The target is a DUF2190 domain-containing protein from Verrucomicrobiota, and the sequence used here may be just one domain of it. Its site is a patch of beta strands and neighboring loops, largely polar, with a proline next to an acidic side chain.

Target sequence: MKISNNNTGTHSGHITKLASVNIGQKHLLGVFGKYYTQVEVCKADQAPFGVMTDIASINEPINVAILGNTGTSLKMVAAVAIKAGSMVFTADNGRIQALPTVKGNYYEIGMALTDAEKDDDVEVASCVARKVTI

The starting design was a 73-residue minibinder: SRAVAIVKRDRPDIVEARLVEKTPKWHLAEARLRDGSDADAYLILNPDGIVRKIKIFEDDGHVSLYPNINERQ

This is the structural model for those sequences.
Amino acid sequence: MKISNNNTGTHSGHITKLASVNIGQKHLLGVFGKYYTQVEVCKADQAPFGVMTDIASINEPINVAILGNTGTSLKMVAAVAIKAGSMVFTADNGRIQALPTVKGNYYEIGMALTDAEKDDDVEVASCVARKVTI
Amino acid sequence: SRAVAIVKRDRPDIVEARLVEKTPKWHLAEARLRDGSDADAYLILNPDGIVRKIKIFEDDGHVSLYPNINERQ
Repeated sequence: MKISNNNTGTHSGHITKLASVNIGQKHLLGVFGKYYTQVEVCKADQAPFGVMTDIASINEPINVAILGNTGTSLKMVAAVAIKAGSMVFTADNGRIQALPTVKGNYYEIGMALTDAEKDDDVEVASCVARKVTI
Repeated sequence: SRAVAIVKRDRPDIVEARLVEKTPKWHLAEARLRDGSDADAYLILNPDGIVRKIKIFEDDGHVSLYPNINERQ
């Protein structure tokens, strides 16, 4: 039997997935892997479903906070300096950025609640990912 | 199972576990916690059945990790 959402119910907006890649840092944005039971690191042009709150080796279970569904702010990793009150968007390597300036498809995922420098954690009032084309 | 019996001695709040994944390098069991907990628990085992790691995902999203059942965070 494989891990499934039916056996690992959501807990206050969290869900268990299997890491399909090595997850070396907490608070990275996650997308489905090859199977819906899996999660991997989000790229800038992908719609994340949640934030991985844990580190994991490949095939290890990992907790994922579902965007817009925990009733709490979520920590995310800044790819660039971010100002509190700005909307935040997907960046590469499961990180977040301010409004992108490079043409492409991105996803808006919430509002920053704290100032942060590059590589810092940001508290985010998260929402379901919304596609934005620059 | 034997892995469940060993873990229950050290973590008596784990009431049952079932194997959910096997790989050549490790096995995964899903465990339940007794009483007052909505947490999910996972046992990561060596192929010989020895528990290598326990992960507990708390209801609020906190992750507890028990390497060798000694909790040094």

Nothing was measured in a lab: every structure and outcome came from computational prediction.

The binder met the site with its own strands. Its Trp26, Leu28, Tyr42 and Phe57 together covered a target surface that included Thr16 and the stretch from Asn59 to Asn63, while its Lys53 and Lys55 formed salt bridges with target Glu60. Each mutant was built on, and compared with, the best design at that point, called the parent.

Arg18→Asn, in the binder's first strand, ranked about the same as the parent and was not kept. The arginine had made no lasting contact with the target. The mutant could not be placed reliably, so its contacts offered no further insight.

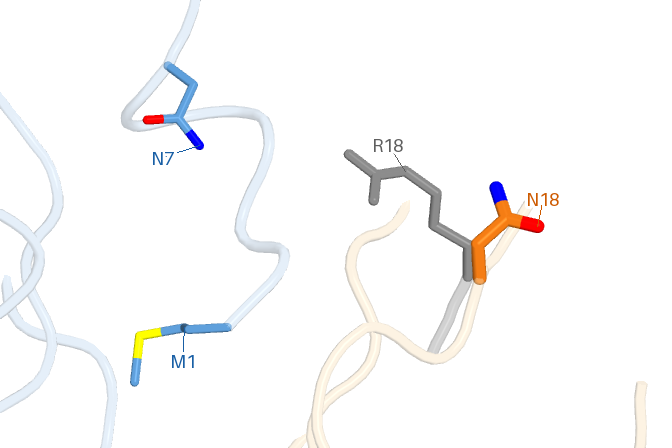
Arg18→Asn, with the old side chain in gray, the new one in orange and target Met1 and Asn7 in blue. The close-ups each come from a single predicted structure, whose polar contacts are dashed; a bond that most other predictions lack is treated as absent in the text.

Tyr42→Leu, in the third strand, ranked worse. The tyrosine had rested against target Ile3, Thr16 and Pro61 and hydrogen-bonded to Thr16. Leucine is hydrophobic but has neither the flat ring nor the hydroxyl, which may be why the prediction found no dependable arrangement for the complex.

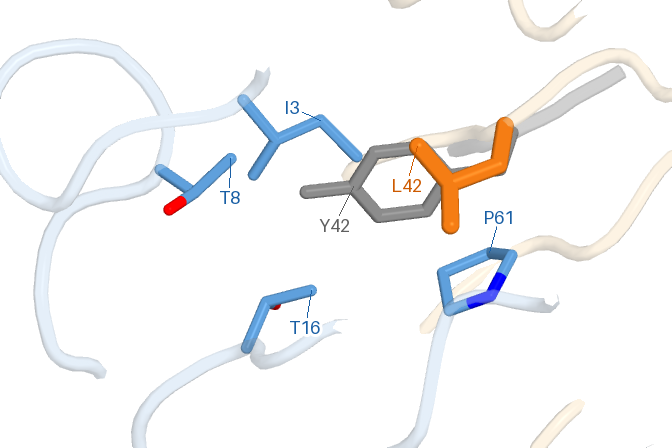
Tyr42→Leu, overlaid on the parent's pose, with target Ile3, Thr8, Thr16 and Pro61.

With Lys25→Tyr, in a binder loop, the modelled interaction got much stronger, and this mutant became the parent. The lysine had lacked a steady partner, whereas the tyrosine lay against target Asn59. The binder also moved: its Trp26 reached target Leu18 and hydrogen-bonded to the Asn59 backbone, and its Ile44 met target Glu60, although its Leu28 left target Pro61. An aromatic ring offers an amide side chain a broad surface, and it probably helped seat this edge of the binder.

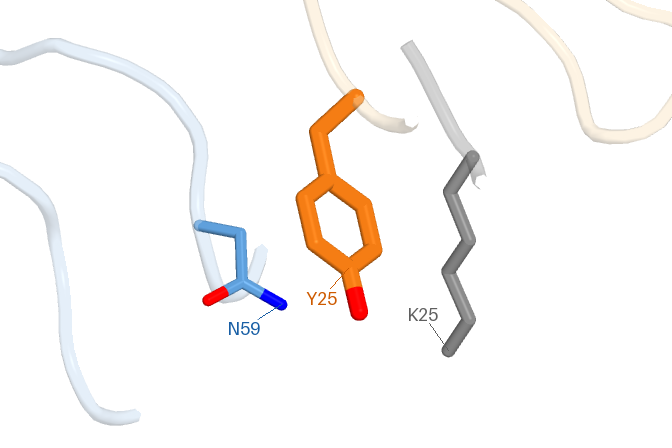
Lys25→Tyr beside target Asn59, with the earlier binder overlaid on the mutant's pose.

Tyr42→Trp came out far behind in the prediction. Tryptophan touched target Thr16 and Pro61 just as tyrosine had, but the binder shifted and its Trp26 lost the hydrogen bond to the target backbone. The larger ring may have disturbed the fit some distance from its own position.

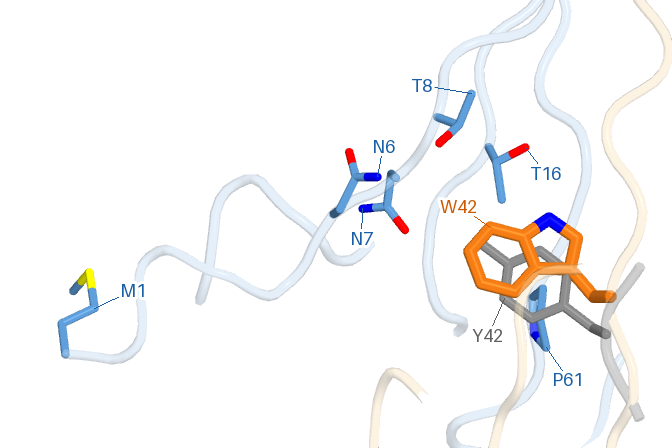
Tyr42→Trp among target residues including Met1, Thr16 and Pro61.

Tyr42→Ile also ranked far lower. Isoleucine kept the contact with target Pro61 but not with Thr16, and in the altered pose binder Tyr25 came away from target Asn59. A short, branched side chain apparently could not span the surface that the ring had covered.

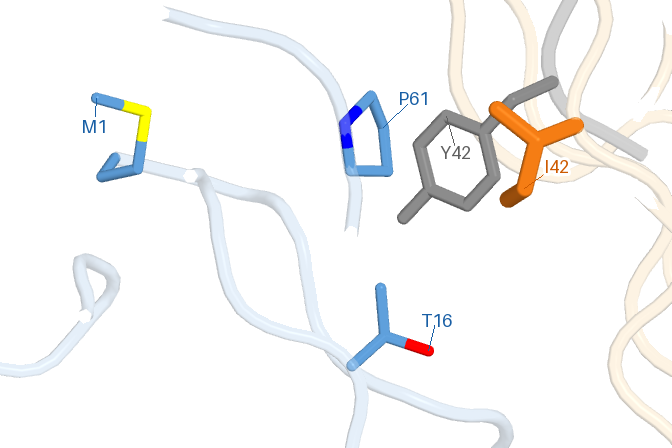
Tyr42→Ile with target Met1, Thr16 and Pro61.

Tyr25→Gln made the modelled interaction much weaker. Glutamine did not hold on to target Asn59, and binder Trp26 gave up both target Leu18 and its backbone hydrogen bond. Much of what had arrived with the tyrosine left with it, supporting the idea that the ring helped position its neighbor.

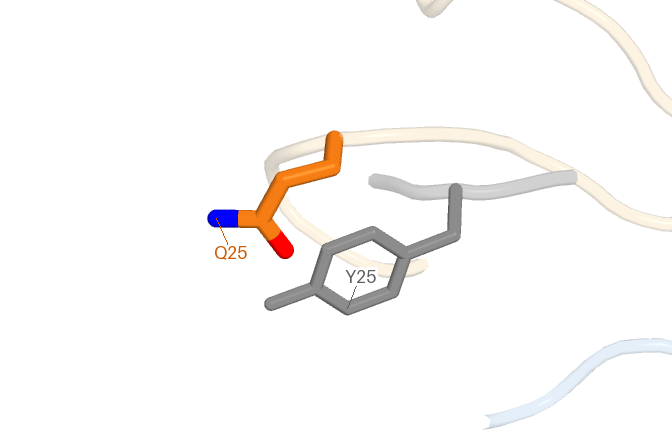
Tyr25→Gln, with the parent overlaid on the mutant's pose and no target residue near enough to draw.

Lys53→Arg, in the fourth strand, ranked lower. Both side chains formed a salt bridge with target Glu60, so the contacts did not explain the drop. The pose changed, perhaps to accommodate arginine's broader charged group.

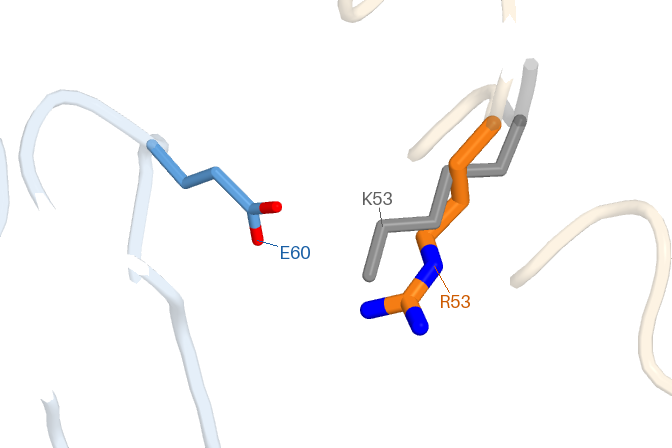
Lys53→Arg with target Glu60.

Val63→Ile, in the fifth strand, ranked far worse. Valine had leaned on target Asn63, and isoleucine reached target Asp54 as well. However, the binder moved, its Tyr25 lost target Asn59, and its Trp26 lost target Leu18 and the backbone hydrogen bond. One extra carbon seems to have bought a local contact at the expense of more useful ones elsewhere.

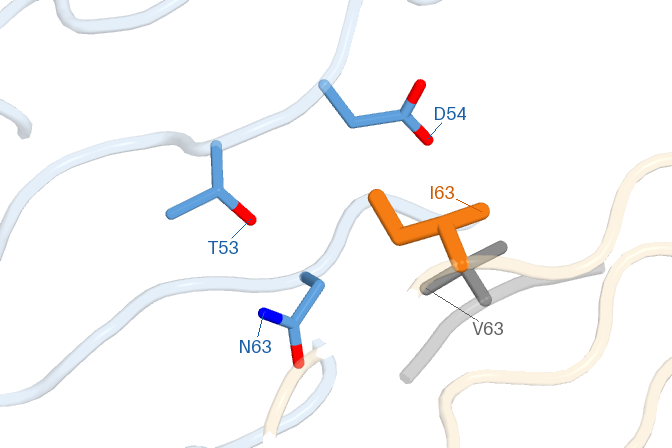
Val63→Ile with target Thr53, Asp54 and Asn63.

The triple mutant Asp40→Ser, Tyr42→Arg and Val63→Ala came out far behind, with no trustworthy placement on the target. In the parent, Asp40 had no stable contact, Tyr42 covered target Thr16 and Pro61, and Val63 met target Asn63. Losing the tyrosine was a plausible cause given the earlier mutants, but the three effects could not be separated.

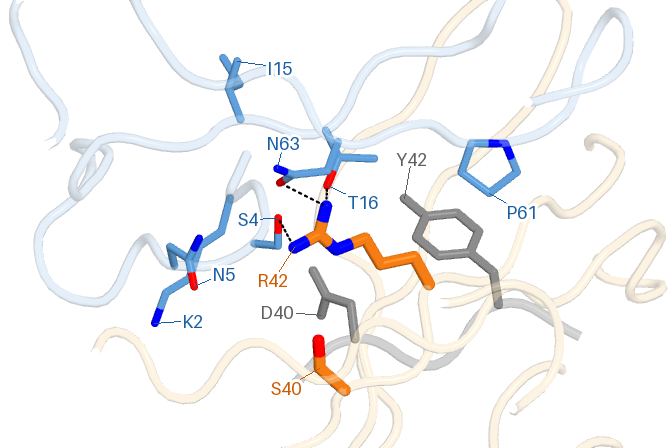
Tyr42→Arg and Asp40→Ser, with target residues including Asn5, Thr16 and Pro61.

Asp59→Arg, in the loop after the fourth strand, ranked better and joined Tyr25 in the parent. Aspartate had only grazed the target loop from Asn7 to Ser12. With the pose adjusted, arginine lay along target Thr10 and His11, and its backbone hydrogen-bonded to that of target Ser12. The longer side chain probably gave this target loop more surface to settle against.

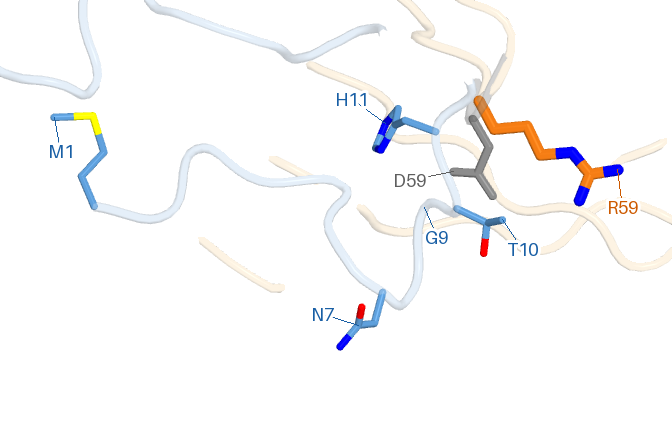
Asp59→Arg with target residues including Asn7, Thr10 and His11.

Combining Tyr25→His, Asp40→Ser and Arg59→Tyr weakened the modelled interaction. Histidine still touched target Asn59, and serine merely brushed target Asn5. The new tyrosine kept the backbone bond to target Ser12 but rested on that residue instead of Thr10 and His11. Either this exchange or the smaller ring at binder position 25 might have contributed, though no mutation was isolated.

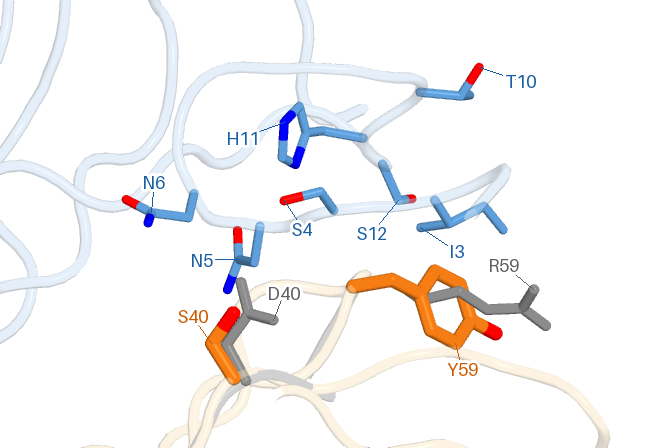
Arg59→Tyr and Asp40→Ser, with target residues including Asn5, Thr10, His11 and Ser12.

Tyr42→Met ranked far lower, and the binder's position became uncertain. Methionine is flexible and presumably could not reproduce the rigid face that tyrosine presented to target Thr16 and Pro61. As with leucine, isoleucine and tryptophan, being hydrophobic was not enough.

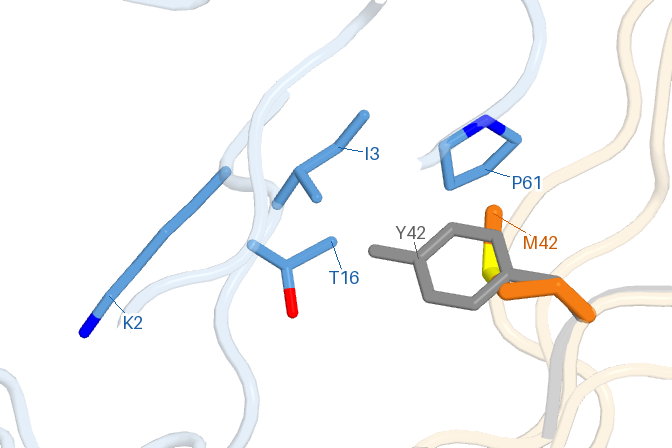
Tyr42→Met with target Lys2, Ile3, Thr16 and Pro61.

Together, Glu30→Leu, Arg59→Gln and Asp60→Asn fell far behind in the prediction. Leucine, in the second strand, removed a salt bridge to target Lys2. Glutamine engaged target Asn5, Asn6 and Asn7 in place of Thr10 through Ser12, and binder residue 60 lost its backbone hydrogen bond to target His14. The new polar contacts apparently did not offset the combined losses.

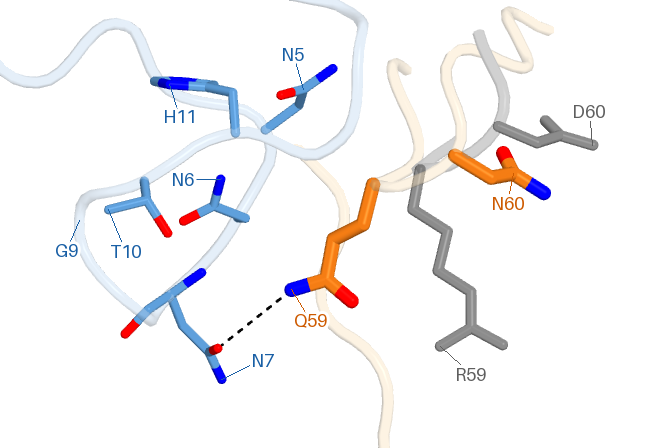
Arg59→Gln and Asp60→Asn, with target residues including Asn5, Asn6, Asn7 and His11.

On its own, the loop mutation Asp60→Asn ranked worse. The hydrogen bond to target His14 survived, as a bond made by the backbone can when the side chain changes. Next door, however, binder Arg59 lost its backbone bond to target Ser12, suggesting that the aspartate had influenced the loop's shape.

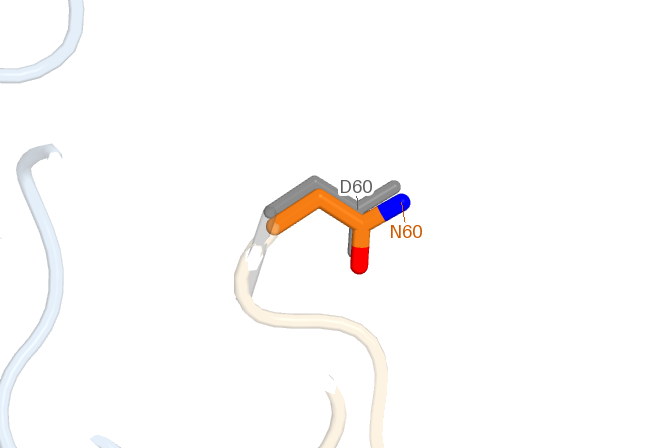
Asp60→Asn, with no target residue near enough to draw.

Asp10→Tyr, Arg52→Lys and Asp60→Asn together came out ahead, and all three passed into the parent. Binder position 10, in the first helix, had no steady target contact before or after, and position 52 lost only a glancing touch on target Glu60. Binder Asn60 behaved as it had alone, with the bond to target His14 kept and its neighbor's bond to Ser12 lost. Since that mutation had ranked worse by itself, the gain presumably involved one or both of the others, but the contacts did not show how.

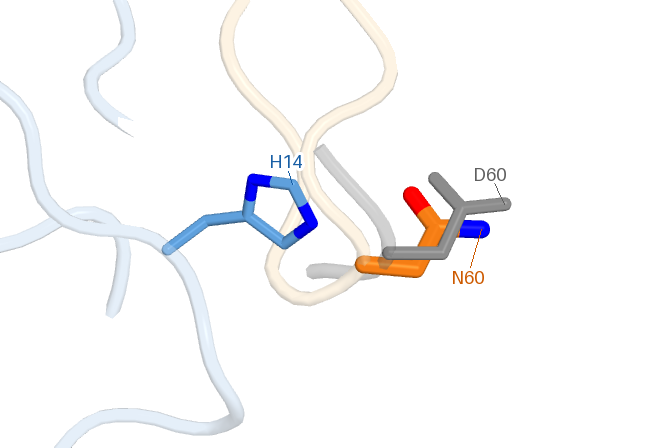
Asp60→Asn with target His14.

The mutant carrying Asp40→Val, Ile44→Tyr and Phe57→Lys ranked far worse and could not be positioned with confidence. In this parent, Asp40 hydrogen-bonded to the backbone of target Asn5, Ile44 sat against target Glu60 and Pro61, and Phe57 covered target Thr16, Pro61, Ile62 and Asn63. Removing a polar group, adding bulk or putting a charge into that closely packed center could each have done harm.

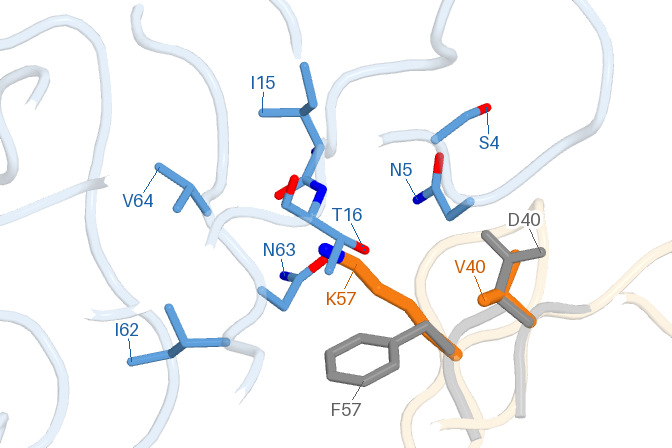
Phe57→Lys and Asp40→Val, overlaid on the parent's pose, with target residues including Asn5, Thr16, Ile62 and Asn63.

The modelled interaction got much weaker with Lys53→Glu, Glu58→Trp and Gly61→Arg.

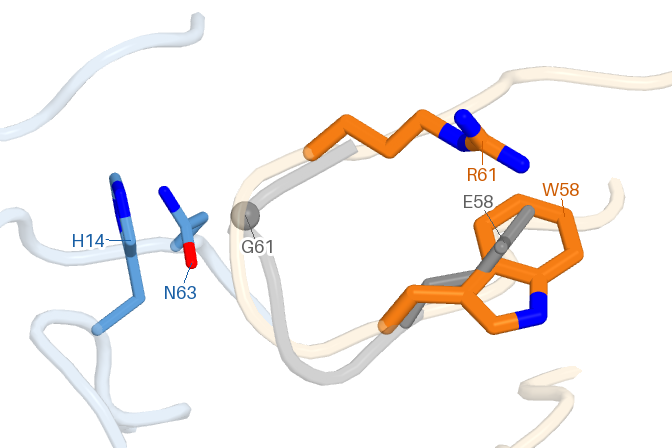
Gly61→Arg and Glu58→Trp, with target His14 and Asn63.

Glu21→Ala, Asp38→Gln and Ile44→Val ranked lower as a set. The glutamate, in the first strand, had touched target Met1 and hydrogen-bonded to the backbone of target Lys2, which alanine only skimmed. Glutamine lost the aspartate's faint contacts with target Asn6 and Asn7, and valine reached target Glu60 but no longer Pro61. Several small losses may have added up.

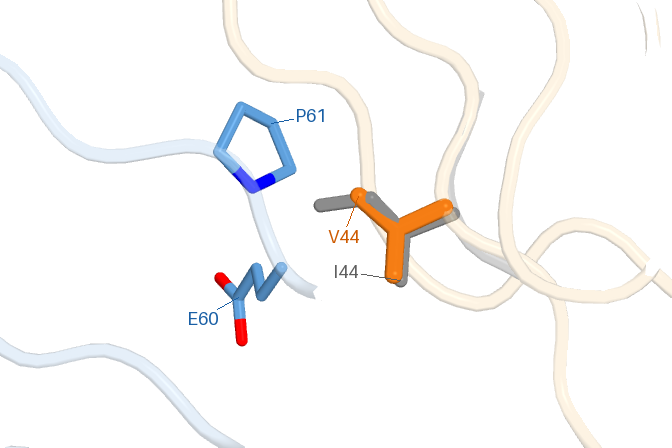
Ile44→Val with target Glu60 and Pro61.

The best design overall carried Asp10→Tyr, Lys25→Tyr, Arg52→Lys, Asp59→Arg and Asp60→Asn. It ranked far higher than the starting design, and its interface was predicted with confidence.

Final sequence: SRAVAIVKRYRPDIVEARLVEKTPYWHLAEARLRDGSDADAYLILNPDGIVKKIKIFERNGHVSLYPNINERQ

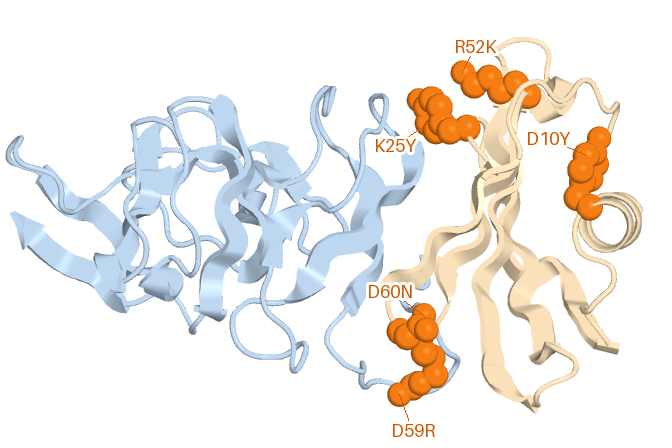
The final complex, with the target in pale blue, the binder in pale orange and the side chains that differ from the start as orange spheres.

Against this target, the predictions favor a binder that covers target Thr16 and Pro61 with Tyr42 and Phe57, supported by Ile44. The evidence was firmest for Tyr42, where every replacement ranked lower; the other two were changed only in combinations. At the edges, the predictions favor binder Tyr25 against target Asn59, with Trp26 beside it, and a long arginine at binder position 59 facing the target's N-terminal loop, where it contacted Asn6 in the final model. They also favor complementary charges, with binder Lys53 and Lys55 at target Glu60 and binder Glu30 at target Lys2. Changes to avoid include a hydrophobic substitute for binder Tyr42, extra bulk at Val63 or Lys53, and probably an acid facing target Glu60: in the mutant containing Lys53→Glu, none of the new side chains held a steady contact, and binder positions 53 and 55 both lost their salt bridges to that glutamate.